Designing a nanobody against a peptidylprolyl isomerase

A tryptophan, set among other aromatic side chains, marked the pocket at the centre of this binding site. The target was a vertebrate peptidylprolyl isomerase of the FKBP family, and the binder was a nanobody. All structures and binding effects described here were computed, not measured.

Target sequence: MGVHVETIAPGDGRTFPKRGQTCVVHYTGMLEDGKKFDSSRDRNKPFKFVMGKQEVIRGWEEGVAQMSVGQRAKMTISPDYAYGSTGHPGIIPPNATLIFDVELMKLE

Starting nanobody: QVQLVESGGGSVQAGGSLRLSCVASGDTSYTRIMGWFRQAPGKEREGVAALLRESGYPYYADSVKGRFTVSLDNAKNTVYLQMNSLKPEDTALYYCAADDSLLFNVLRASRYDYWGQGTQVTVSA

Numbering is sequential along each chain, not by an antibody scheme. Target residues carry three-letter names (Trp60), while binder residues are spelled out (leucine 103). At the start, the binder's CDR3 loop reached into the pocket, CDR2 lay against the His88 to Ile91 loop, and CDR1 lay near Asp38 and Arg43. Each candidate was made from, and compared with, the best design so far.

Candidate 1. The substitutions were glutamate 54 to alanine, serine 55 to asparagine, tyrosine 59 to histidine and aspartate 100 to threonine. The old residues contacted Ile91, Pro89, His88 and Arg43 respectively, the last through a salt bridge. The set was predicted to impair binding. No reliable pose emerged, so the cause was unclear.

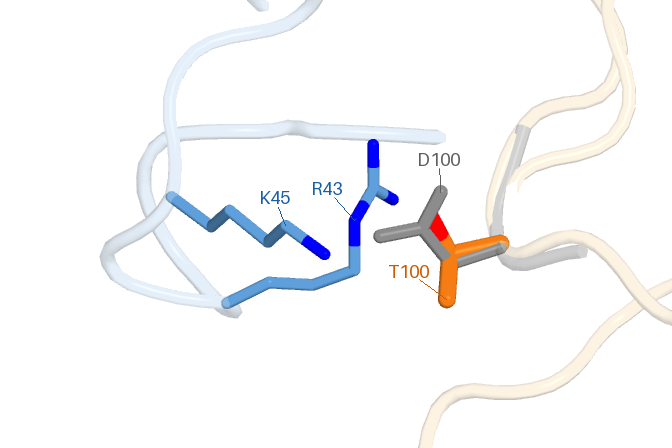
Aspartate 100 to threonine near Arg43 and Lys45, with the old side chain gray, the new one orange and target residues blue. Only one of the repeated predictions is pictured each time, with dashes for its possible hydrogen bonds; the text goes by what most predictions agree on, which may be fewer bonds.

Candidate 2. Changing arginine 108 to asparagine replaced a residue that hydrogen-bonded to the Lys53 and Gln54 backbone. Predicted binding was essentially unchanged, and arginine stayed. Asparagine only grazed Gln54, suggesting that those bonds contributed little.

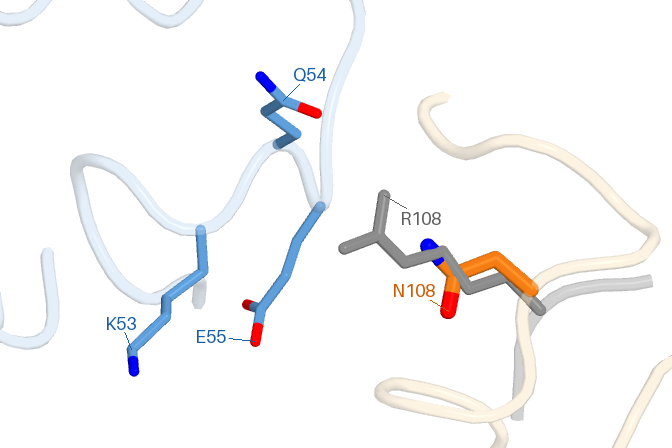
Arginine 108 to asparagine beside Lys53, Gln54 and Glu55.

Candidate 3. Valine 106 to serine altered a residue that just brushed His88. This was predicted to impair binding. The complex could not be modelled with confidence, and so faint a contact did not explain the loss.

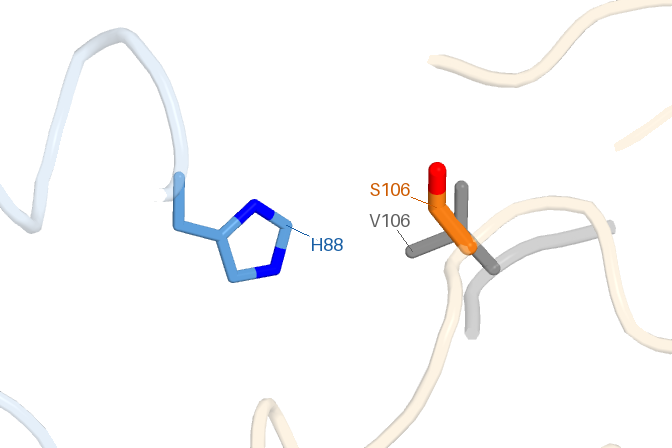
Valine 106 to serine near His88.

Candidate 4. This combined tyrosine 57 to phenylalanine, leucine 102 to phenylalanine, phenylalanine 104 to asparagine and tyrosine 114 to glutamate. In order, the originals rested on Pro89, lay against His88 and Ile91, met Phe47 and Glu55, and grazed Lys45. Together the substitutions were predicted to impair binding, with no dependable structure to show why.

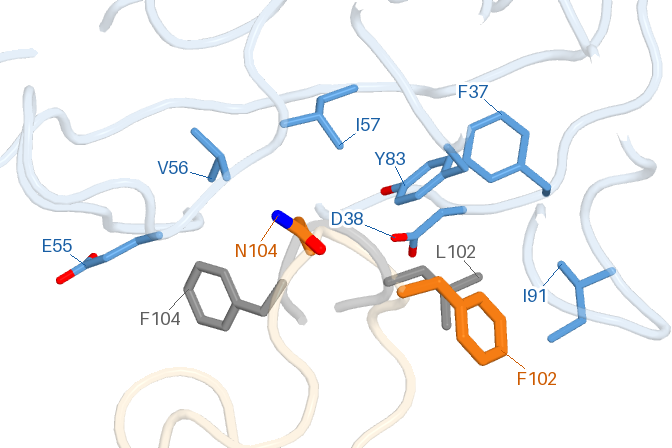
Leucine 102 to phenylalanine and phenylalanine 104 to asparagine, with Asp38, Glu55, Tyr83 and Ile91.

Candidate 5. Leucine 52 to tyrosine and leucine 102 to arginine replaced residues resting on His88, while serine 110 to asparagine changed one skimming Glu55. The combination was predicted to impair binding. Its placement was uncertain, though arginine may have suited the nonpolar surface by Ile91 poorly.

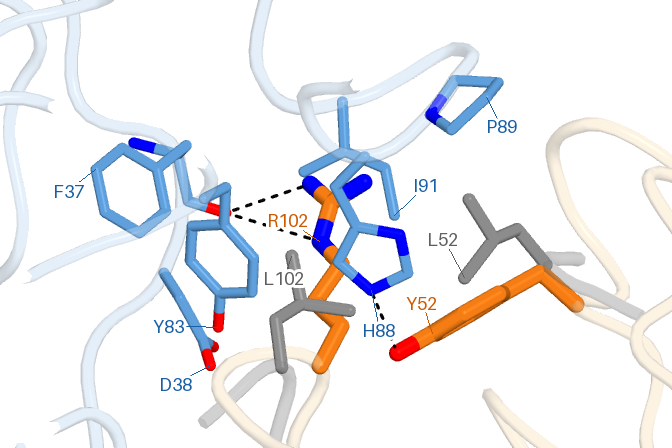
Leucine 102 to arginine and leucine 52 to tyrosine, with Tyr83, His88 and Ile91.

Candidate 6. Serine 55 to glycine, leucine 103 to tyrosine and aspartate 113 to threonine came together. Serine had bonded to the Pro89 backbone, leucine had sat among Tyr27, Phe47, Trp60 and Phe100, and aspartate had paired with Lys45. They were predicted to impair binding severely. No trustworthy pose remained; an overcrowded pocket was one possible cause.

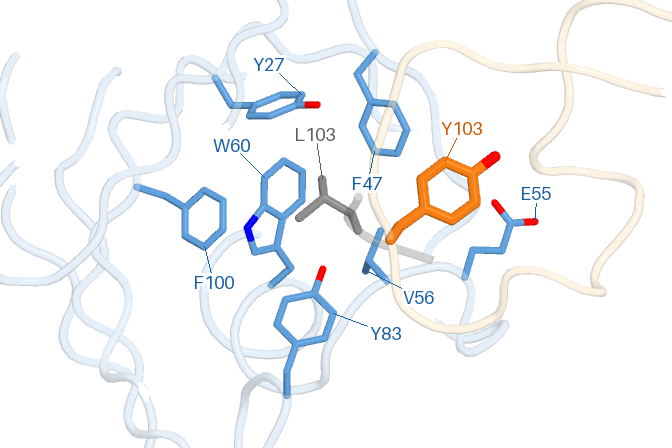
Leucine 103 to tyrosine among Tyr27, Phe47, Trp60 and Phe100.

Candidate 7. Here CDR3 received aspartate 100 to glutamate, serine 101 to leucine, phenylalanine 104 to histidine and arginine 111 to tryptophan. Aspartate had paired with Arg43, serine had bonded to Tyr27, and the last three all touched Phe47. The set was predicted to impair binding, and the model was too uncertain to single out a substitution.

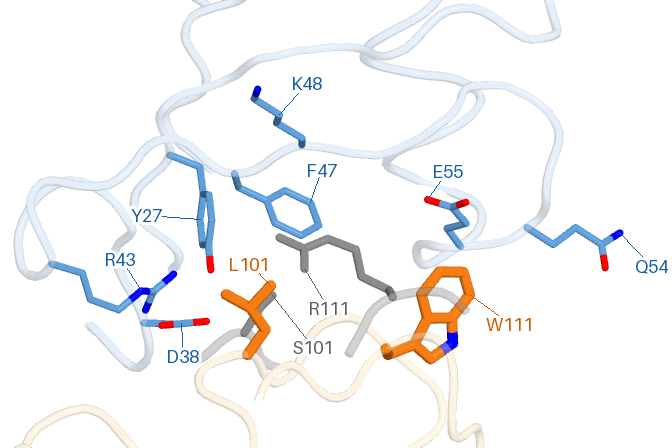
Arginine 111 to tryptophan and serine 101 to leucine around Tyr27, Phe47 and Lys48.

Candidate 8. The substitutions were serine 55 to threonine, leucine 102 to tyrosine and phenylalanine 104 to glycine, at residues touching Pro89, His88 and Ile91, and Phe47 and Glu55, respectively. They were predicted to improve binding, and this became the best design so far. Threonine settled against Gly90 and Ile91, tyrosine kept the backbone bonds to Asp38, Tyr83 and His88 while leaning on Asp38, and glycine scarcely met Glu55. Glycine may have eased the loop's fit, but no substitution was isolated.

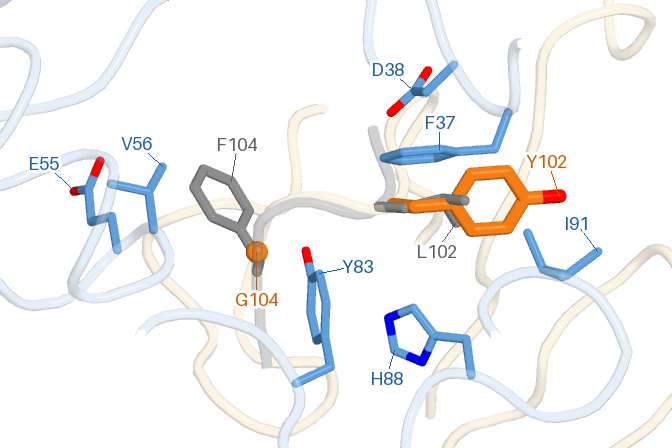
Leucine 102 to tyrosine and phenylalanine 104 to glycine, with Asp38, Glu55, Tyr83 and His88.

Candidate 9. Threonine 55 to serine, tyrosine 102 to leucine and glycine 104 to phenylalanine undid those changes, alongside tyrosine 30 to asparagine. Tyrosine 30 had bonded to the Asp42 backbone and covered Asp42 and Arg43. The result was predicted to impair binding. Asparagine hardly reached Arg43, and serine traded packing on Gly90 and Ile91 for a bond to Pro89; either could have mattered.

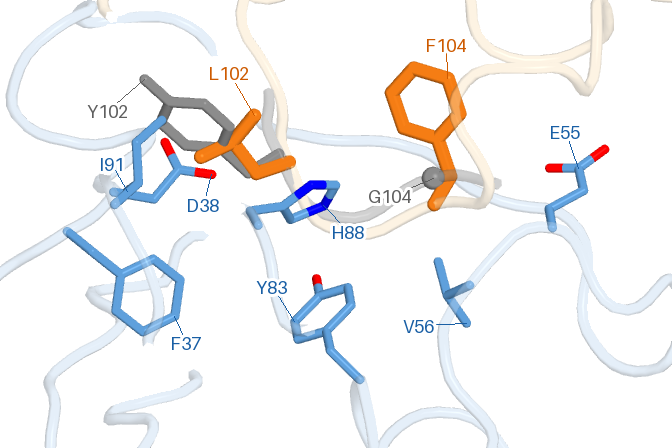
Tyrosine 102 to leucine and glycine 104 to phenylalanine, with Asp38, Glu55, Tyr83 and His88.

Candidate 10. This joined arginine 32 to glutamine, tyrosine 102 to leucine, leucine 103 to valine and arginine 111 to methionine. Arginine 32 had no lasting contact, tyrosine lay against Asp38, His88 and Ile91, leucine occupied the pocket, and arginine 111 skimmed Glu55. The set was predicted to improve binding greatly and was carried forward. Glutamine bonded to Asp38, leucine 102 kept tyrosine's contacts, and valine held the pocket with a backbone bond to Tyr83. Methionine lay against Phe47, Phe49 and Glu55, and asparagine 105 gained a backbone bond to Glu55. Replacing underused arginines plausibly helped, though credit could not be divided.

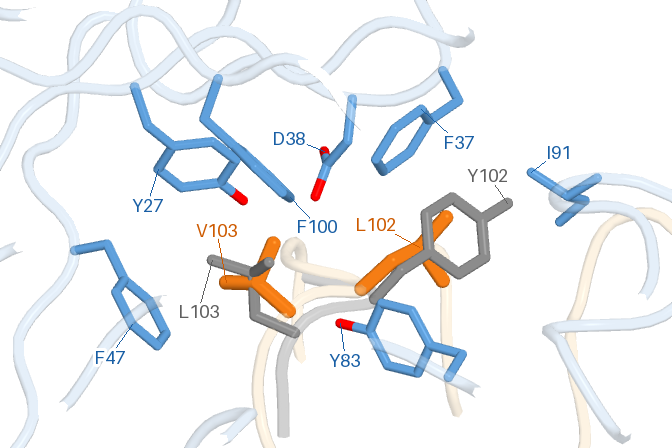
Leucine 103 to valine and tyrosine 102 to leucine, with Tyr27, Phe47, Tyr83 and Ile91.

Candidate 11. Glutamate 54 to alanine, aspartate 100 to leucine, valine 103 to leucine and arginine 108 to leucine were tried together. The originals touched Ile91, Arg43 and Lys45, the pocket, and the Lys53 backbone, respectively. They were predicted to impair binding. Leucine 103 kept the pocket contacts and leucine 108 met Glu55, but alanine barely reached Ile91. Position 100 also lost its salt bridge, by now with Lys45, which was a likely cost.

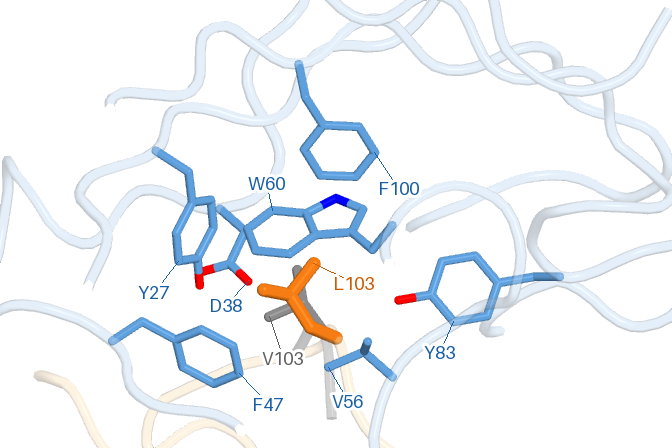
Valine 103 to leucine among Tyr27, Phe47, Trp60 and Phe100.

Candidate 12. Tyrosine 30 to asparagine, methionine 34 to leucine, aspartate 100 to glutamate and valine 103 to leucine came next. Tyrosine held Asp42 and Arg43, methionine had no stable contact, aspartate paired with Lys45, and valine sat in the pocket. These were predicted to impair binding sharply. Positions 100 and 103 kept their partners, while asparagine lost Asp42. The contacts did not account for so large a drop.

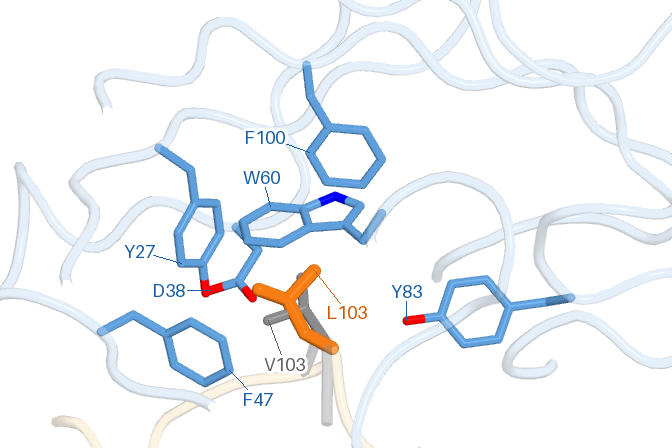
Valine 103 to leucine beside Tyr27, Trp60, Tyr83 and Phe100.

Candidate 13. Threonine 55 to isoleucine changed a residue resting on Gly90. On its own it was predicted to impair binding greatly. Isoleucine touched both Pro89 and Gly90, yet valine 103 lost its bond to Tyr83. The larger side chain may have nudged the whole binder out of position.

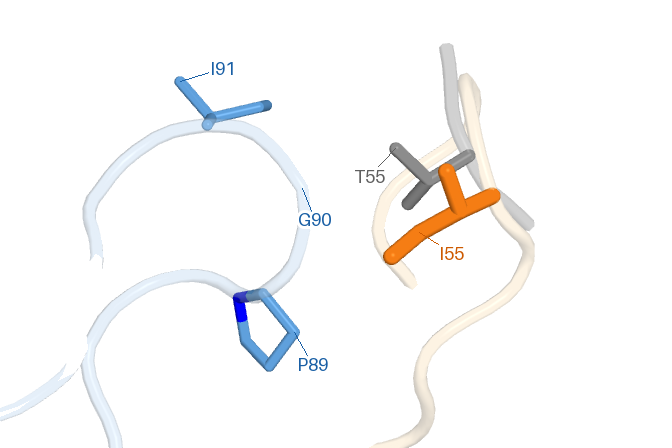
Threonine 55 to isoleucine against Pro89, Gly90 and Ile91.

Candidate 14. Aspartate 100 to leucine, valine 103 to leucine, valine 106 to leucine and arginine 108 to leucine altered residues at Arg43 and Lys45, in the pocket, near His88 and at Lys53, respectively. The combination was predicted to impair binding. New packing on His88 and Glu55 apparently failed to offset losing the Lys45 salt bridge and position 103's bond to Tyr83.

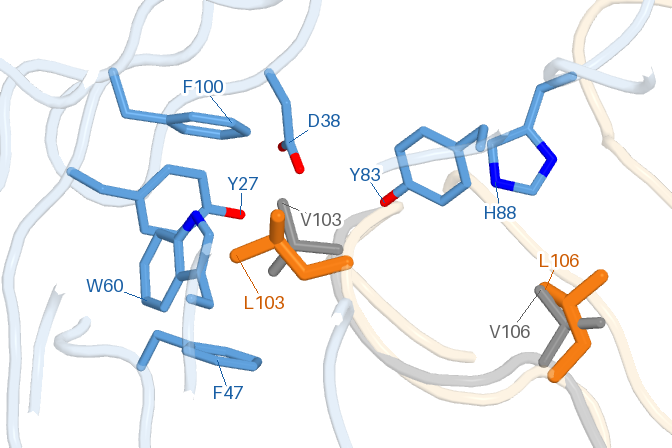
Valine 103 to leucine and valine 106 to leucine, with Phe47, Trp60, Tyr83 and His88.

Candidate 15. Aspartate 100 to asparagine removed the charge from a residue that lay on Arg43 and paired with Lys45. It was predicted to impair binding. The Arg43 contacts survived but the salt bridge did not. Since the two side chains are nearly the same shape, charge probably mattered on this basic patch.

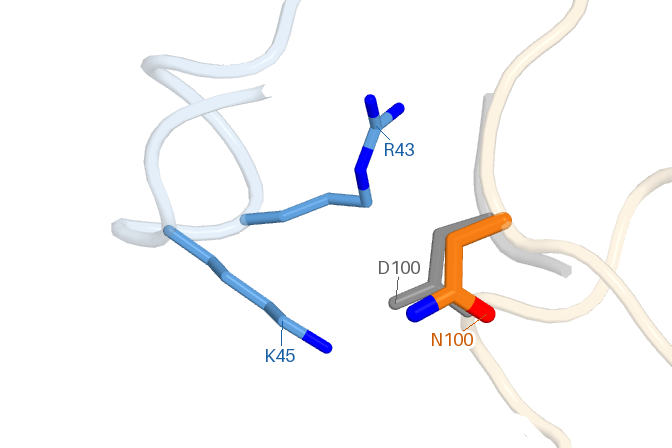
Aspartate 100 to asparagine between Arg43 and Lys45.

Candidate 16. Glycine 104 to alanine added a methyl group where the loop brushed Phe47, Glu55 and Val56. Even this was predicted to impair binding. Those light contacts persisted, but neighbouring valine 103 lost its Tyr83 bond, suggesting that glycine allowed a favorable backbone shape.

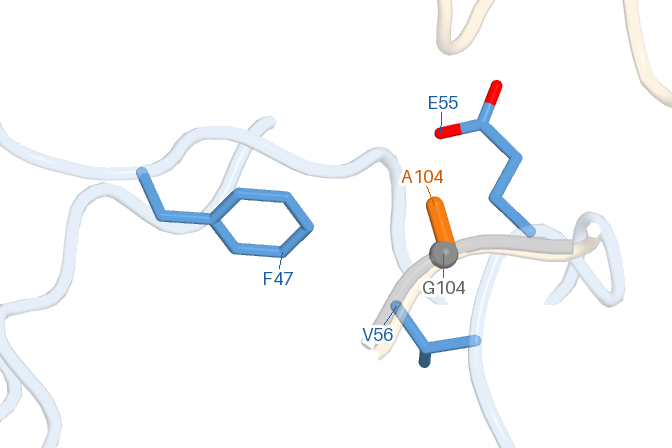
Glycine 104 to alanine near Phe47, Glu55 and Val56.

Candidate 17. Arginine 108 to leucine, this time alone, replaced the residue bonded to the Lys53 backbone. It was predicted to improve binding and was kept. Leucine lay against Glu55, although methionine 111 left Phe47. Nonpolar packing seemed more useful here than arginine's bond, and the losses in candidates 11 and 14 probably came from the accompanying substitutions.

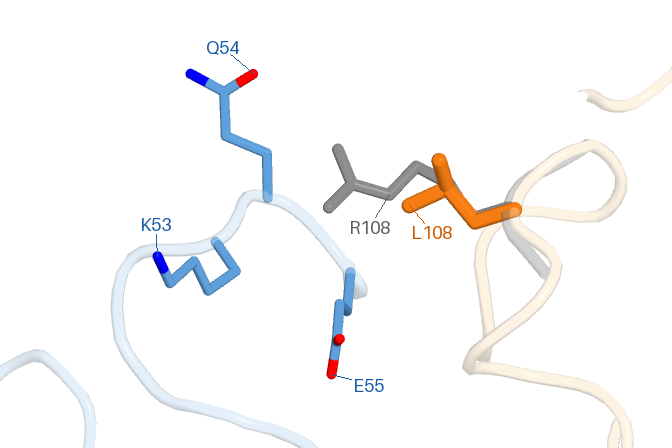
Arginine 108 to leucine beside Lys53, Gln54 and Glu55.

Candidate 18. The substitutions were tyrosine 59 to arginine, aspartate 100 to asparagine, serine 110 to leucine and aspartate 113 to alanine. Tyrosine had bonded to His88, serine to Glu55, and both aspartates had paired with Lys45. They were predicted to impair binding severely. No credible pose was found, but removing both of Lys45's acidic partners probably contributed.

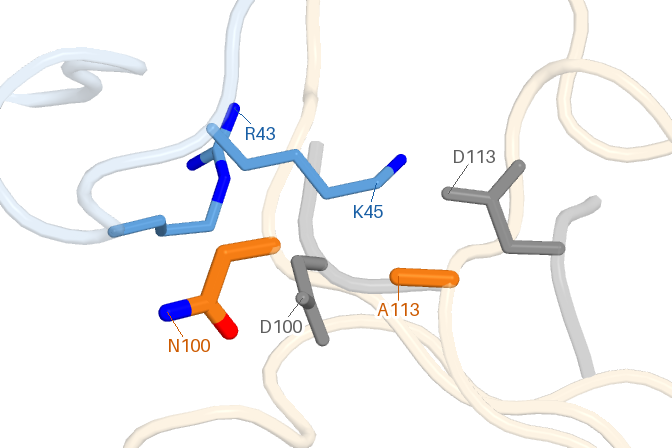
Aspartate 100 to asparagine and aspartate 113 to alanine near Arg43 and Lys45.

Candidate 17 was the best design overall, with a confidently modelled interface and predicted binding far better than at the start. It carried glutamine 32, threonine 55, valine 103, glycine 104, leucine 108 and methionine 111.

Final nanobody: QVQLVESGGGSVQAGGSLRLSCVASGDTSYTQIMGWFRQAPGKEREGVAALLRETGYPYYADSVKGRFTVSLDNAKNTVYLQMNSLKPEDTALYYCAADDSLVGNVLLASMYDYWGQGTQVTVSA

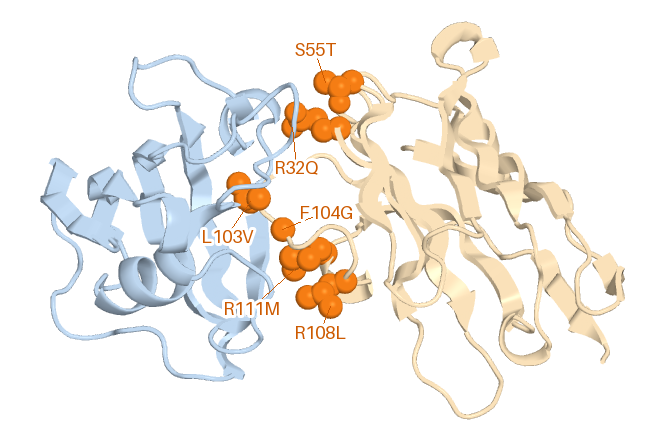
The final complex, with the target pale blue, the binder pale orange and side chains that differ from the start as orange spheres.

The predictions favored a compact nonpolar side chain at binder position 103, seated among Tyr27, Phe47, Trp60 and Phe100, although valine was never compared with leucine in isolation. Beside it, they favored glycine at 104 and a residue at 102, leucine in the end, whose backbone bonded to Asp38, Tyr83 and His88. Around the rim, they favored aspartates at 100 and 113 facing Lys45, small threonine at 55 against Gly90, and nonpolar residues at 108 and 111 along Glu55 and Phe49. Tyrosine 30, glutamine 32 and tyrosine 59 supplied hydrogen bonds to Asp42, Asp38 and His88.

The clearest things to avoid, each predicted to impair binding on its own, were extra bulk at 55 or 104, loss of charge at 100, and serine in place of valine at 106. Tyrosine at 103 and arginine at 102 also looked unfavorable, but appeared only alongside other substitutions.